Substitutions in a nanobody against Legionella D-lyxose ketol-isomerase

The target, D-lyxose ketol-isomerase: MDDSSFREIIAKDEDFLIFKLNIDKDTNLPNHKPKGQTTIIPIRGKGYLTKNGDKIEIKPGTAIGLTPNDTHCLVTETSLEVLVVEIL

The starting nanobody, numbered sequentially along the chain: QVQLVESGGGLVQPGGSLRLSCAASGSISSLLAVGWYRQAPGEQRESVASMFIKGYTYYADSVKGRFTISRDNAKNTVALQMNSLKPEDTAVYYCHALELGKSDLPAYWGQGTQVTVSS

Predicted starting complex, target first:
Amino acid sequence: MDDSSFREIIAKDEDFLIFKLNIDKDTNLPNHKPKGQTTIIPIRGKGYLTKNGDKIEIKPGTAIGLTPNDTHCLVTETSLEVLVVEIL
Amino acid sequence: QVQLVESGGGLVQPGGSLRLSCAASGSISSLLAVGWYRQAPGEQRESVASMFIKGYTYYADSVKGRFTISRDNAKNTVALQMNSLKPEDTAVYYCHALELGKSDLPAYWGQGTQVTVSS
């Protein structure tokens, strides 16, 4: 994790990892392939996510699903807080 | 499809309590997450509390210790107990739900219920 973001674990067991990711304004987080089915749930702020080349808006009220075959990067326009649910 | 209807908002004095309820048209036991967002005038909507699969919970720092999310699968409802209310809790509160296992599906939202905390 770089200096522009940090995460806080909400829950972790054999089936799930749930955490909050806090990201500074105007940050570009590089591509990462998730280990399992992942849902990004924006709770505050805005930005966008590039998923396999497609740009998807990030704001409260959206939900973005990612699979292990997806590549993505995340770009913030404001400070951004998202909940992330990873299902293994 | 899940349809959500909120109730329980109103005017309350600082330090008071309210209980919000959200009635769902489908089963809420199979959802990835259910919860509450709020939006004050001129501000962005923000998450207040969420309940995830297996009952794991999230609360915004501003409401921890004061708000409690719960669900009743028999009544197909999700509730938010709000204690020790402050003027900064004034907002429209929206019920929110996400389905398990679906990629990029839109979240389900209620129409909102106003909570006003004022002396």

All structures and binding changes here are computed predictions, not experimental observations.

Trial 1. Versus the starting parent sequence, Leu32→Ala, Ile53→Val and Tyr58→Lys together are predicted to bind far worse. The original side chains rest on the target's Thr39 and Val85 (Leu32), Phe16 (Ile53), and Ile10, Ile43 and Leu83 (Tyr58). The variant has no reliable pose, plausibly because all three substitutions weaken nonpolar packing.

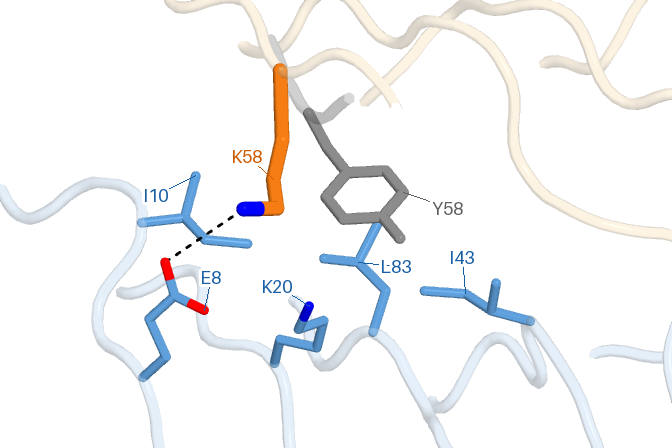
Tyr58→Lys near target Ile10, Ile43 and Leu83, with the old side chain gray, the new one orange and target residues blue. Throughout, dashed lines are the polar contacts of just the one model drawn; the discussion ignores those that don't recur across predictions.

Trial 2. In the Leu32→Tyr, Thr57→Val, Tyr58→Asp variant, predicted recognition is much poorer, again with no dependable pose. Thr57 only grazes target Ile10, so I suspect the other positions more, especially 58, where a carboxylate would face a greasy patch.

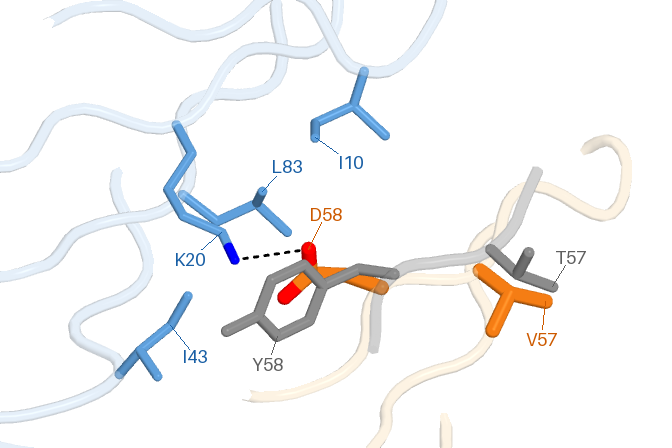
Tyr58→Asp and Thr57→Val near target Ile10, Lys20, Ile43 and Leu83.

Trial 3. For this binder, combining Leu32→Ser, Lys54→His and Thr57→Arg hinders modelled binding. Ser32 loses the leucine's contacts, and Arg57 stays peripheral. His54 still lies against target Phe16 but lacks the lysine's salt bridges to Asp13 and Asp15, which suggests that this acidic spot prefers a full positive charge.

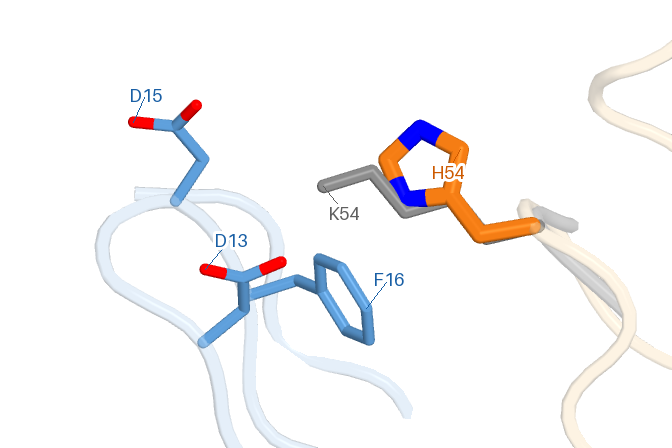
Lys54→His beside target Asp13, Asp15 and Phe16.

Trial 4. Predicted affinity after Phe52→Ser, Asp104→His and Ala107→Met is sharply reduced, and the pose is uncertain. In the parent, Phe52 covers target Ile18, Leu83 and Val85, Asp104 pairs with target Lys51, and Ala107 skims target Gly61. Serine could not cover that hydrophobic strand surface, a likely cause.

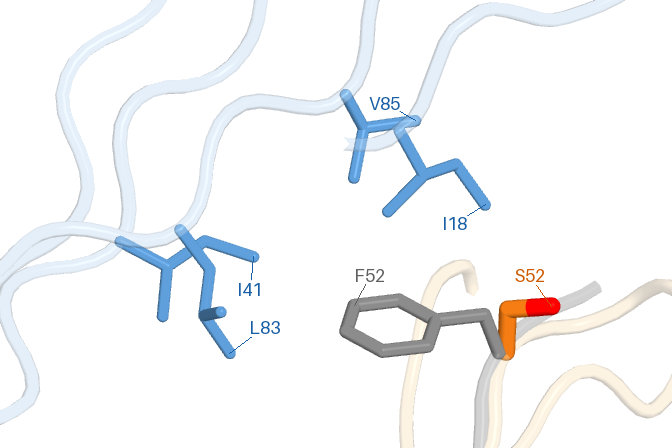
Phe52→Ser, overlaid on the parent's pose, with target Ile18, Ile41, Leu83 and Val85.

Trial 5. With Tyr58→Ser, Ser103→Ala and Leu105→Pro, computed binding goes down. Ser58 retains only target Leu83, and the binder's Leu32 loses its packing. These losses seem to outweigh gains in CDR3, where Ala103's backbone hydrogen-bonds to target Lys51 and Pro105 settles against Ala63, Ile64 and Gly65.

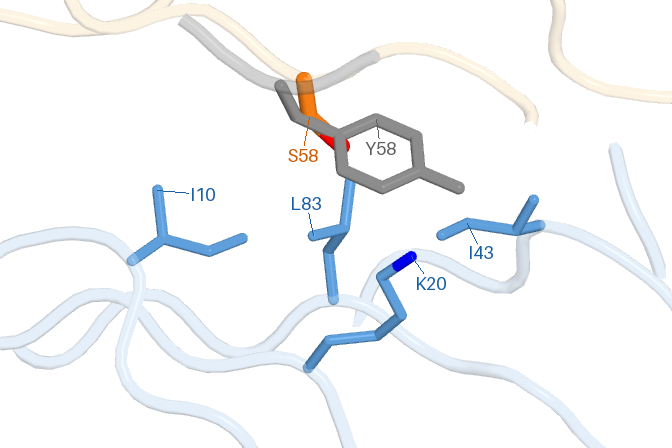
Tyr58→Ser near target Ile10, Lys20, Ile43 and Leu83.

Trial 6. Versus the parent sequence, Leu32→Arg, Phe52→Ala and Leu105→Ile should bind far worse, and no convincing pose emerges. Leu105 has little contact to lose. More probably the damage comes from removing the Phe52 ring, perhaps compounded by a charge near target Val85.

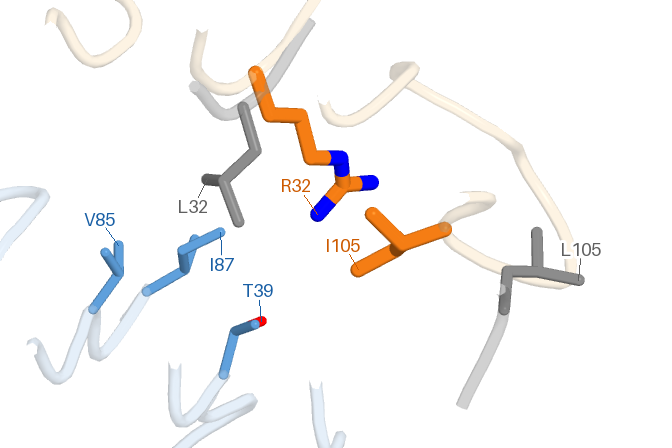
Leu32→Arg and Leu105→Ile, overlaid on the parent's pose, with target Thr39, Val85 and Ile87.

Trial 7. In the Ile53→Met, Tyr56→Ala, Asp104→Arg variant, predicted recognition is essentially intact, so the parent stays. Met53 leaves target Phe16, while Ala56 gives up the tyrosine's hydrogen bond to Asp13 and most of its packing on Ala11 and Ile18. The salt bridge to target Lys51 also goes. These contacts look expendable, although the binder's Leu105 may compensate by packing on target Ala63.

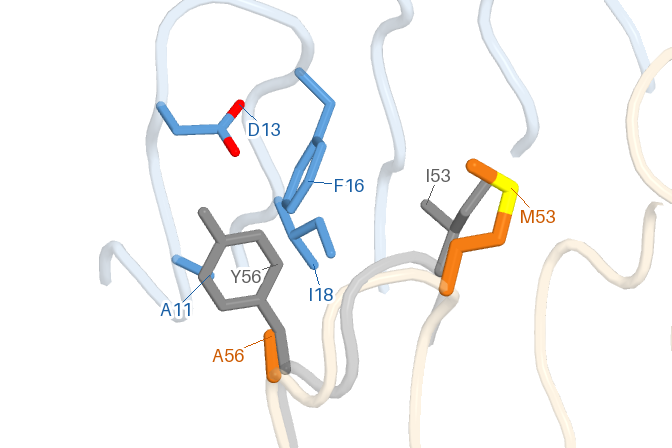
Tyr56→Ala and Ile53→Met near target Ala11, Asp13, Phe16 and Ile18.

Trial 8. The combination Tyr58→Arg, Leu100→Ile and Asp104→Ser is expected to hinder binding. Arg58 reaches target Ile10 and Leu83 but misses Ile43, and neither Ile100 nor Ser104 holds a contact. Since the Asp104 salt bridge already looks dispensable, the arginine seems the weak point, a poor stand-in for an aromatic face.

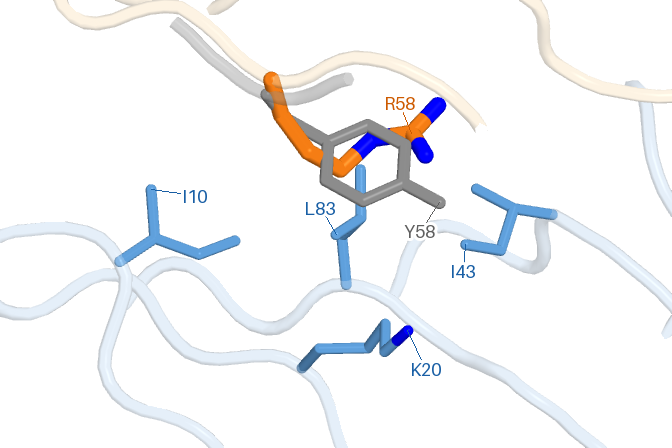
Tyr58→Arg near target Ile10, Lys20, Ile43 and Leu83.

Trial 9. Modelled affinity after Leu32→Tyr, Tyr56→Ile and Asp104→Arg is reduced. Tyr32 keeps the leucine's packing and adds a hydrogen bond to target Thr39, and Ile56 lies against Ala11, Phe16 and Ile18. The bonds to target Asp13 and Lys51 from positions 56 and 104 disappear, but trial 7 tolerates that, so the contacts don't explain the drop.

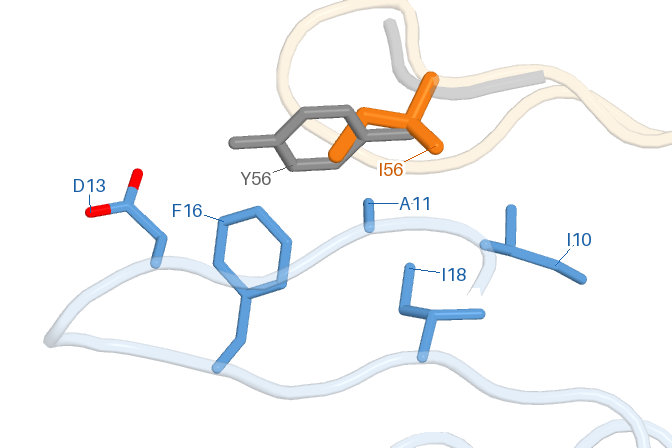
Tyr56→Ile among target Ile10, Ala11, Asp13, Phe16 and Ile18.

Trial 10. With Leu32→Lys, Leu100→Ala and Asp104→Gly, predicted binding falls. Lys32 hydrogen-bonds to target Thr39 but lets go of Val85, Ala100 loses a faint touch on Ile87, and Gly104 cannot pair with Lys51. Reduced nonpolar coverage around target Val85 and Ile87 may be the cost.

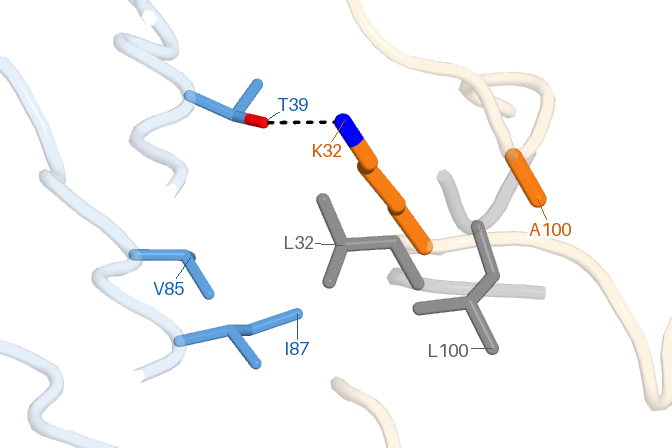
Leu32→Lys and Leu100→Ala near target Thr39, Val85 and Ile87.

Trial 11. Versus the parent sequence, Leu32→Asn, Tyr56→Val and Asp104→Pro are predicted to bind about equally well, and are not kept. Asn32 and Pro104 make no lasting contact, while Val56 sits on target Ala11, Phe16 and Ile18. The binder's Leu100 takes over target Thr39 and Val85, and Phe52 adds Ile41, which may explain why Leu32 can be spared here.

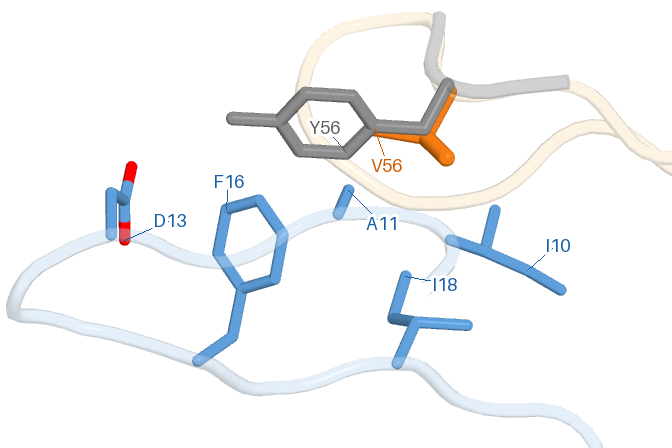
Tyr56→Val among target Ile10, Ala11, Asp13, Phe16 and Ile18.

Trial 12. In the Asp104→Asn, Leu105→Pro, Ala107→Asp variant, computed recognition is better, and this becomes the parent sequence. Asn104 drops the salt bridge and Asp107 only brushes target Gly61. Where leucine grazed target Ala63, Pro105 packs against Ala63, Ile64 and Gly65, and the binder's Gly101 backbone bonds to target Gln37. Proline may brace CDR3, though it also appears in the weaker trial 5 variant, where Tyr58 is missing.

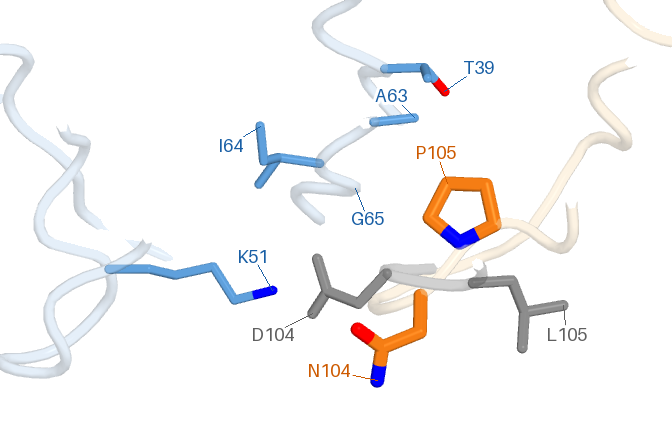
Leu105→Pro and Asp104→Asn near target Thr39, Lys51, Ala63, Ile64 and Gly65.

Trial 13. Adding Leu98→Ile, Asn104→Gly and Pro106→Val helps predicted binding, and all three carry forward. Ile98 keeps target Ile41 but releases Ala63, while positions 104 and 106 make no stable contact before or after. CDR3 loses backbone hydrogen bonds to target Gln37 and Gly65, but Pro105 gains Thr39, and framework Tyr37 regains a bond to the target's Pro42 backbone. The benefit may come from reseating the loop.

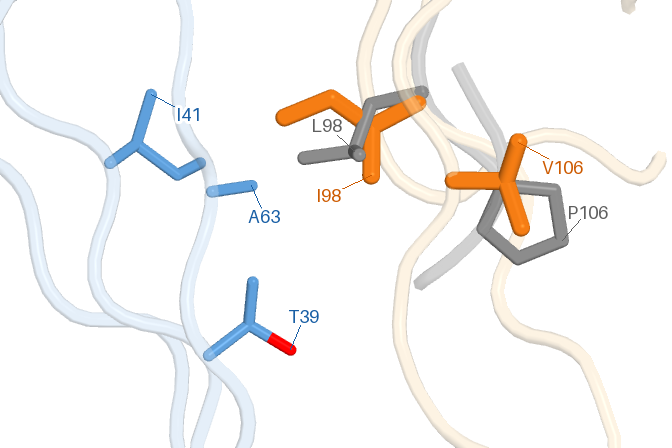
Leu98→Ile and Pro106→Val near target Thr39, Ile41 and Ala63.

Trial 14. Expected affinity after Phe52→Asp, Ile53→Phe and Leu100→Arg is greatly reduced, with no trustworthy pose. Ile53 and Leu100 contribute modest contacts in the parent, whereas Asp52 would put a charge against target Ile18, Leu83 and Val85. That fits the other Phe52 replacements, though none isolates the position.

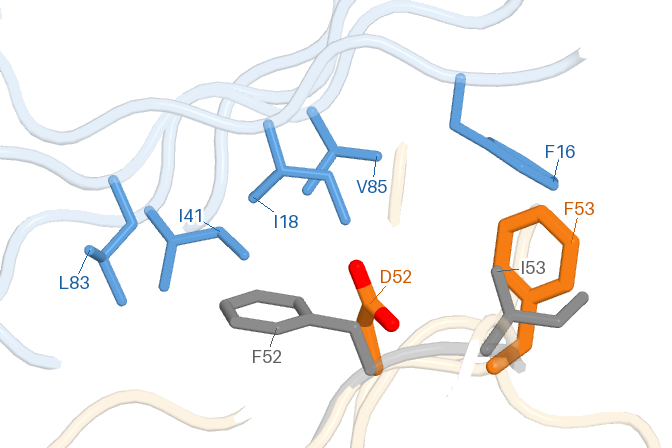
Phe52→Asp and Ile53→Phe, overlaid on the parent's pose, with target Phe16, Ile18, Ile41, Leu83 and Val85.

Trial 15. With Gly101→Arg, Ser103→Gly and Pro105→Asn, modelled binding drops steeply. Arg101 merely skims target Gln37, and position 103 remains free. Asn105 keeps target Ala63 and hydrogen-bonds to the Gly65 backbone, but gives up the proline's packing on Thr39, Ile64 and Gly65. That looks like a poor exchange, although replacing Gly101 could also strain the loop.

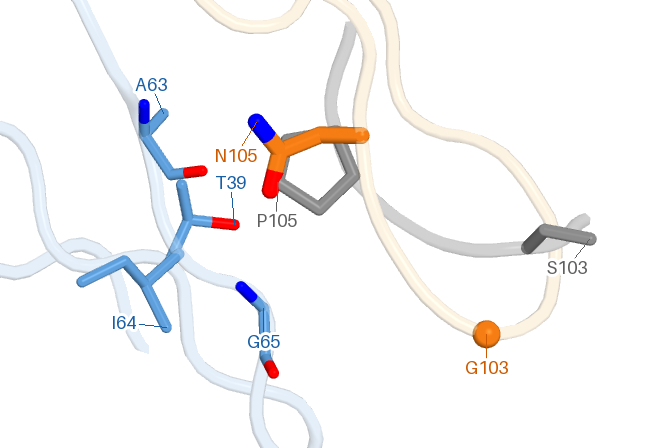
Pro105→Asn and Ser103→Gly near target Thr39, Ala63, Ile64 and Gly65.

Trial 16. Versus the parent sequence, Ile53→Pro, Glu99→Arg and Ser103→Gly are predicted to bind better, giving a new parent. Pro53 preserves the contact with target Phe16, and neighbouring Lys54 gains packing on target Asp15. Positions 99 and 103 still hold no contact. A stiffer CDR2 or a more positive charge facing this acidic target could help, but the effects cannot be separated.

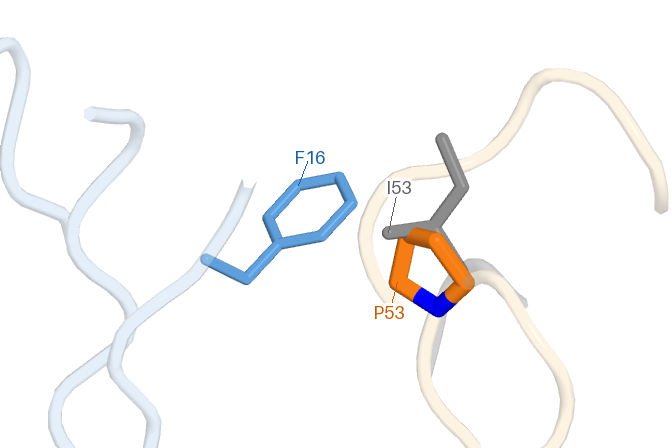
Ile53→Pro beside target Phe16.

Trial 17. In the Ser50→Asp, Tyr56→Glu, Leu100→Val variant, predicted recognition is much poorer and the pose shifts. Glu56 keeps target Ala11 but loses Asp13 and Ile18, Asp50 sits at the edge of target Leu83, and Val100 only grazes Thr39. The binder's Tyr58 also leaves target Ile10. Since alanine and valine can be accommodated at 56, repulsion from target Asp13 seems likelier than simple loss of the ring.

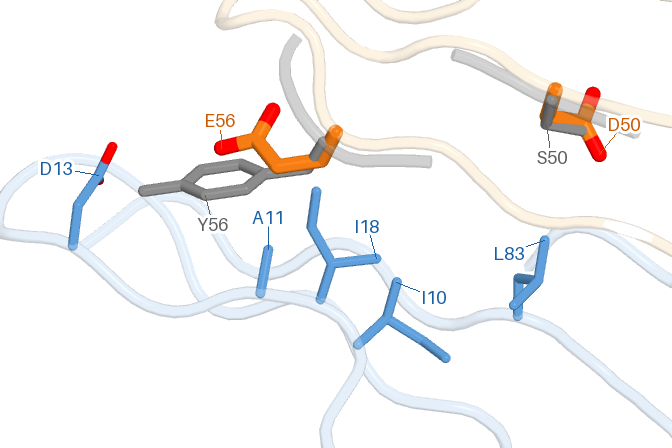
Tyr56→Glu and Ser50→Asp near target Ile10, Ala11, Asp13, Ile18 and Leu83.

The best design overall is that of trial 16, which has a confidently modelled interface and is predicted to bind far better than the start: QVQLVESGGGLVQPGGSLRLSCAASGSISSLLAVGWYRQAPGEQRESVASMFPKGYTYYADSVKGRFTISRDNAKNTVALQMNSLKPEDTAVYYCHAIRLGKGGPVDYWGQGTQVTVSS

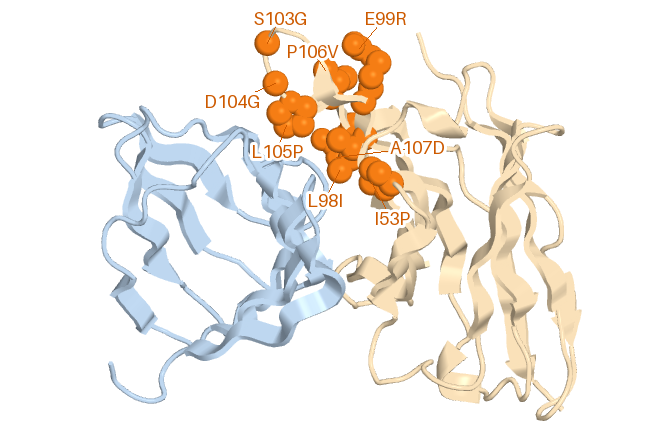
The final complex, with the target pale blue, the binder pale orange and side chains that differ from the start as orange spheres.

For this target, the predictions favor aromatic cover of its hydrophobic strands, with the binder's Phe52 on Ile18, Leu83 and Val85, and its Tyr58 on Ile10, Ile43 and Leu83. Every variant with a small or charged residue at either position fares worse, though always alongside other substitutions. The target's Asp13, Glu14 and Asp15 suit a cation such as Lys54, and acidic residues at nearby binder positions are best avoided.

In CDR3, the predictions favor compact nonpolar packing, with Ile98 on target Ile41 and Pro105 on Thr39 and Ala63 through Gly65. Asp107 ends up bonded to the target's Ala63 backbone, while the starting salt bridge to Lys51 appears unnecessary. Binder positions 32, 53 and 56 allow some variation, depending on context. The framework contacts are never tested, so I would preserve Tyr37, Gln44, Ser47 and Trp109, which hydrogen-bond to the target's backbone, and Glu46, which pairs with its Arg44.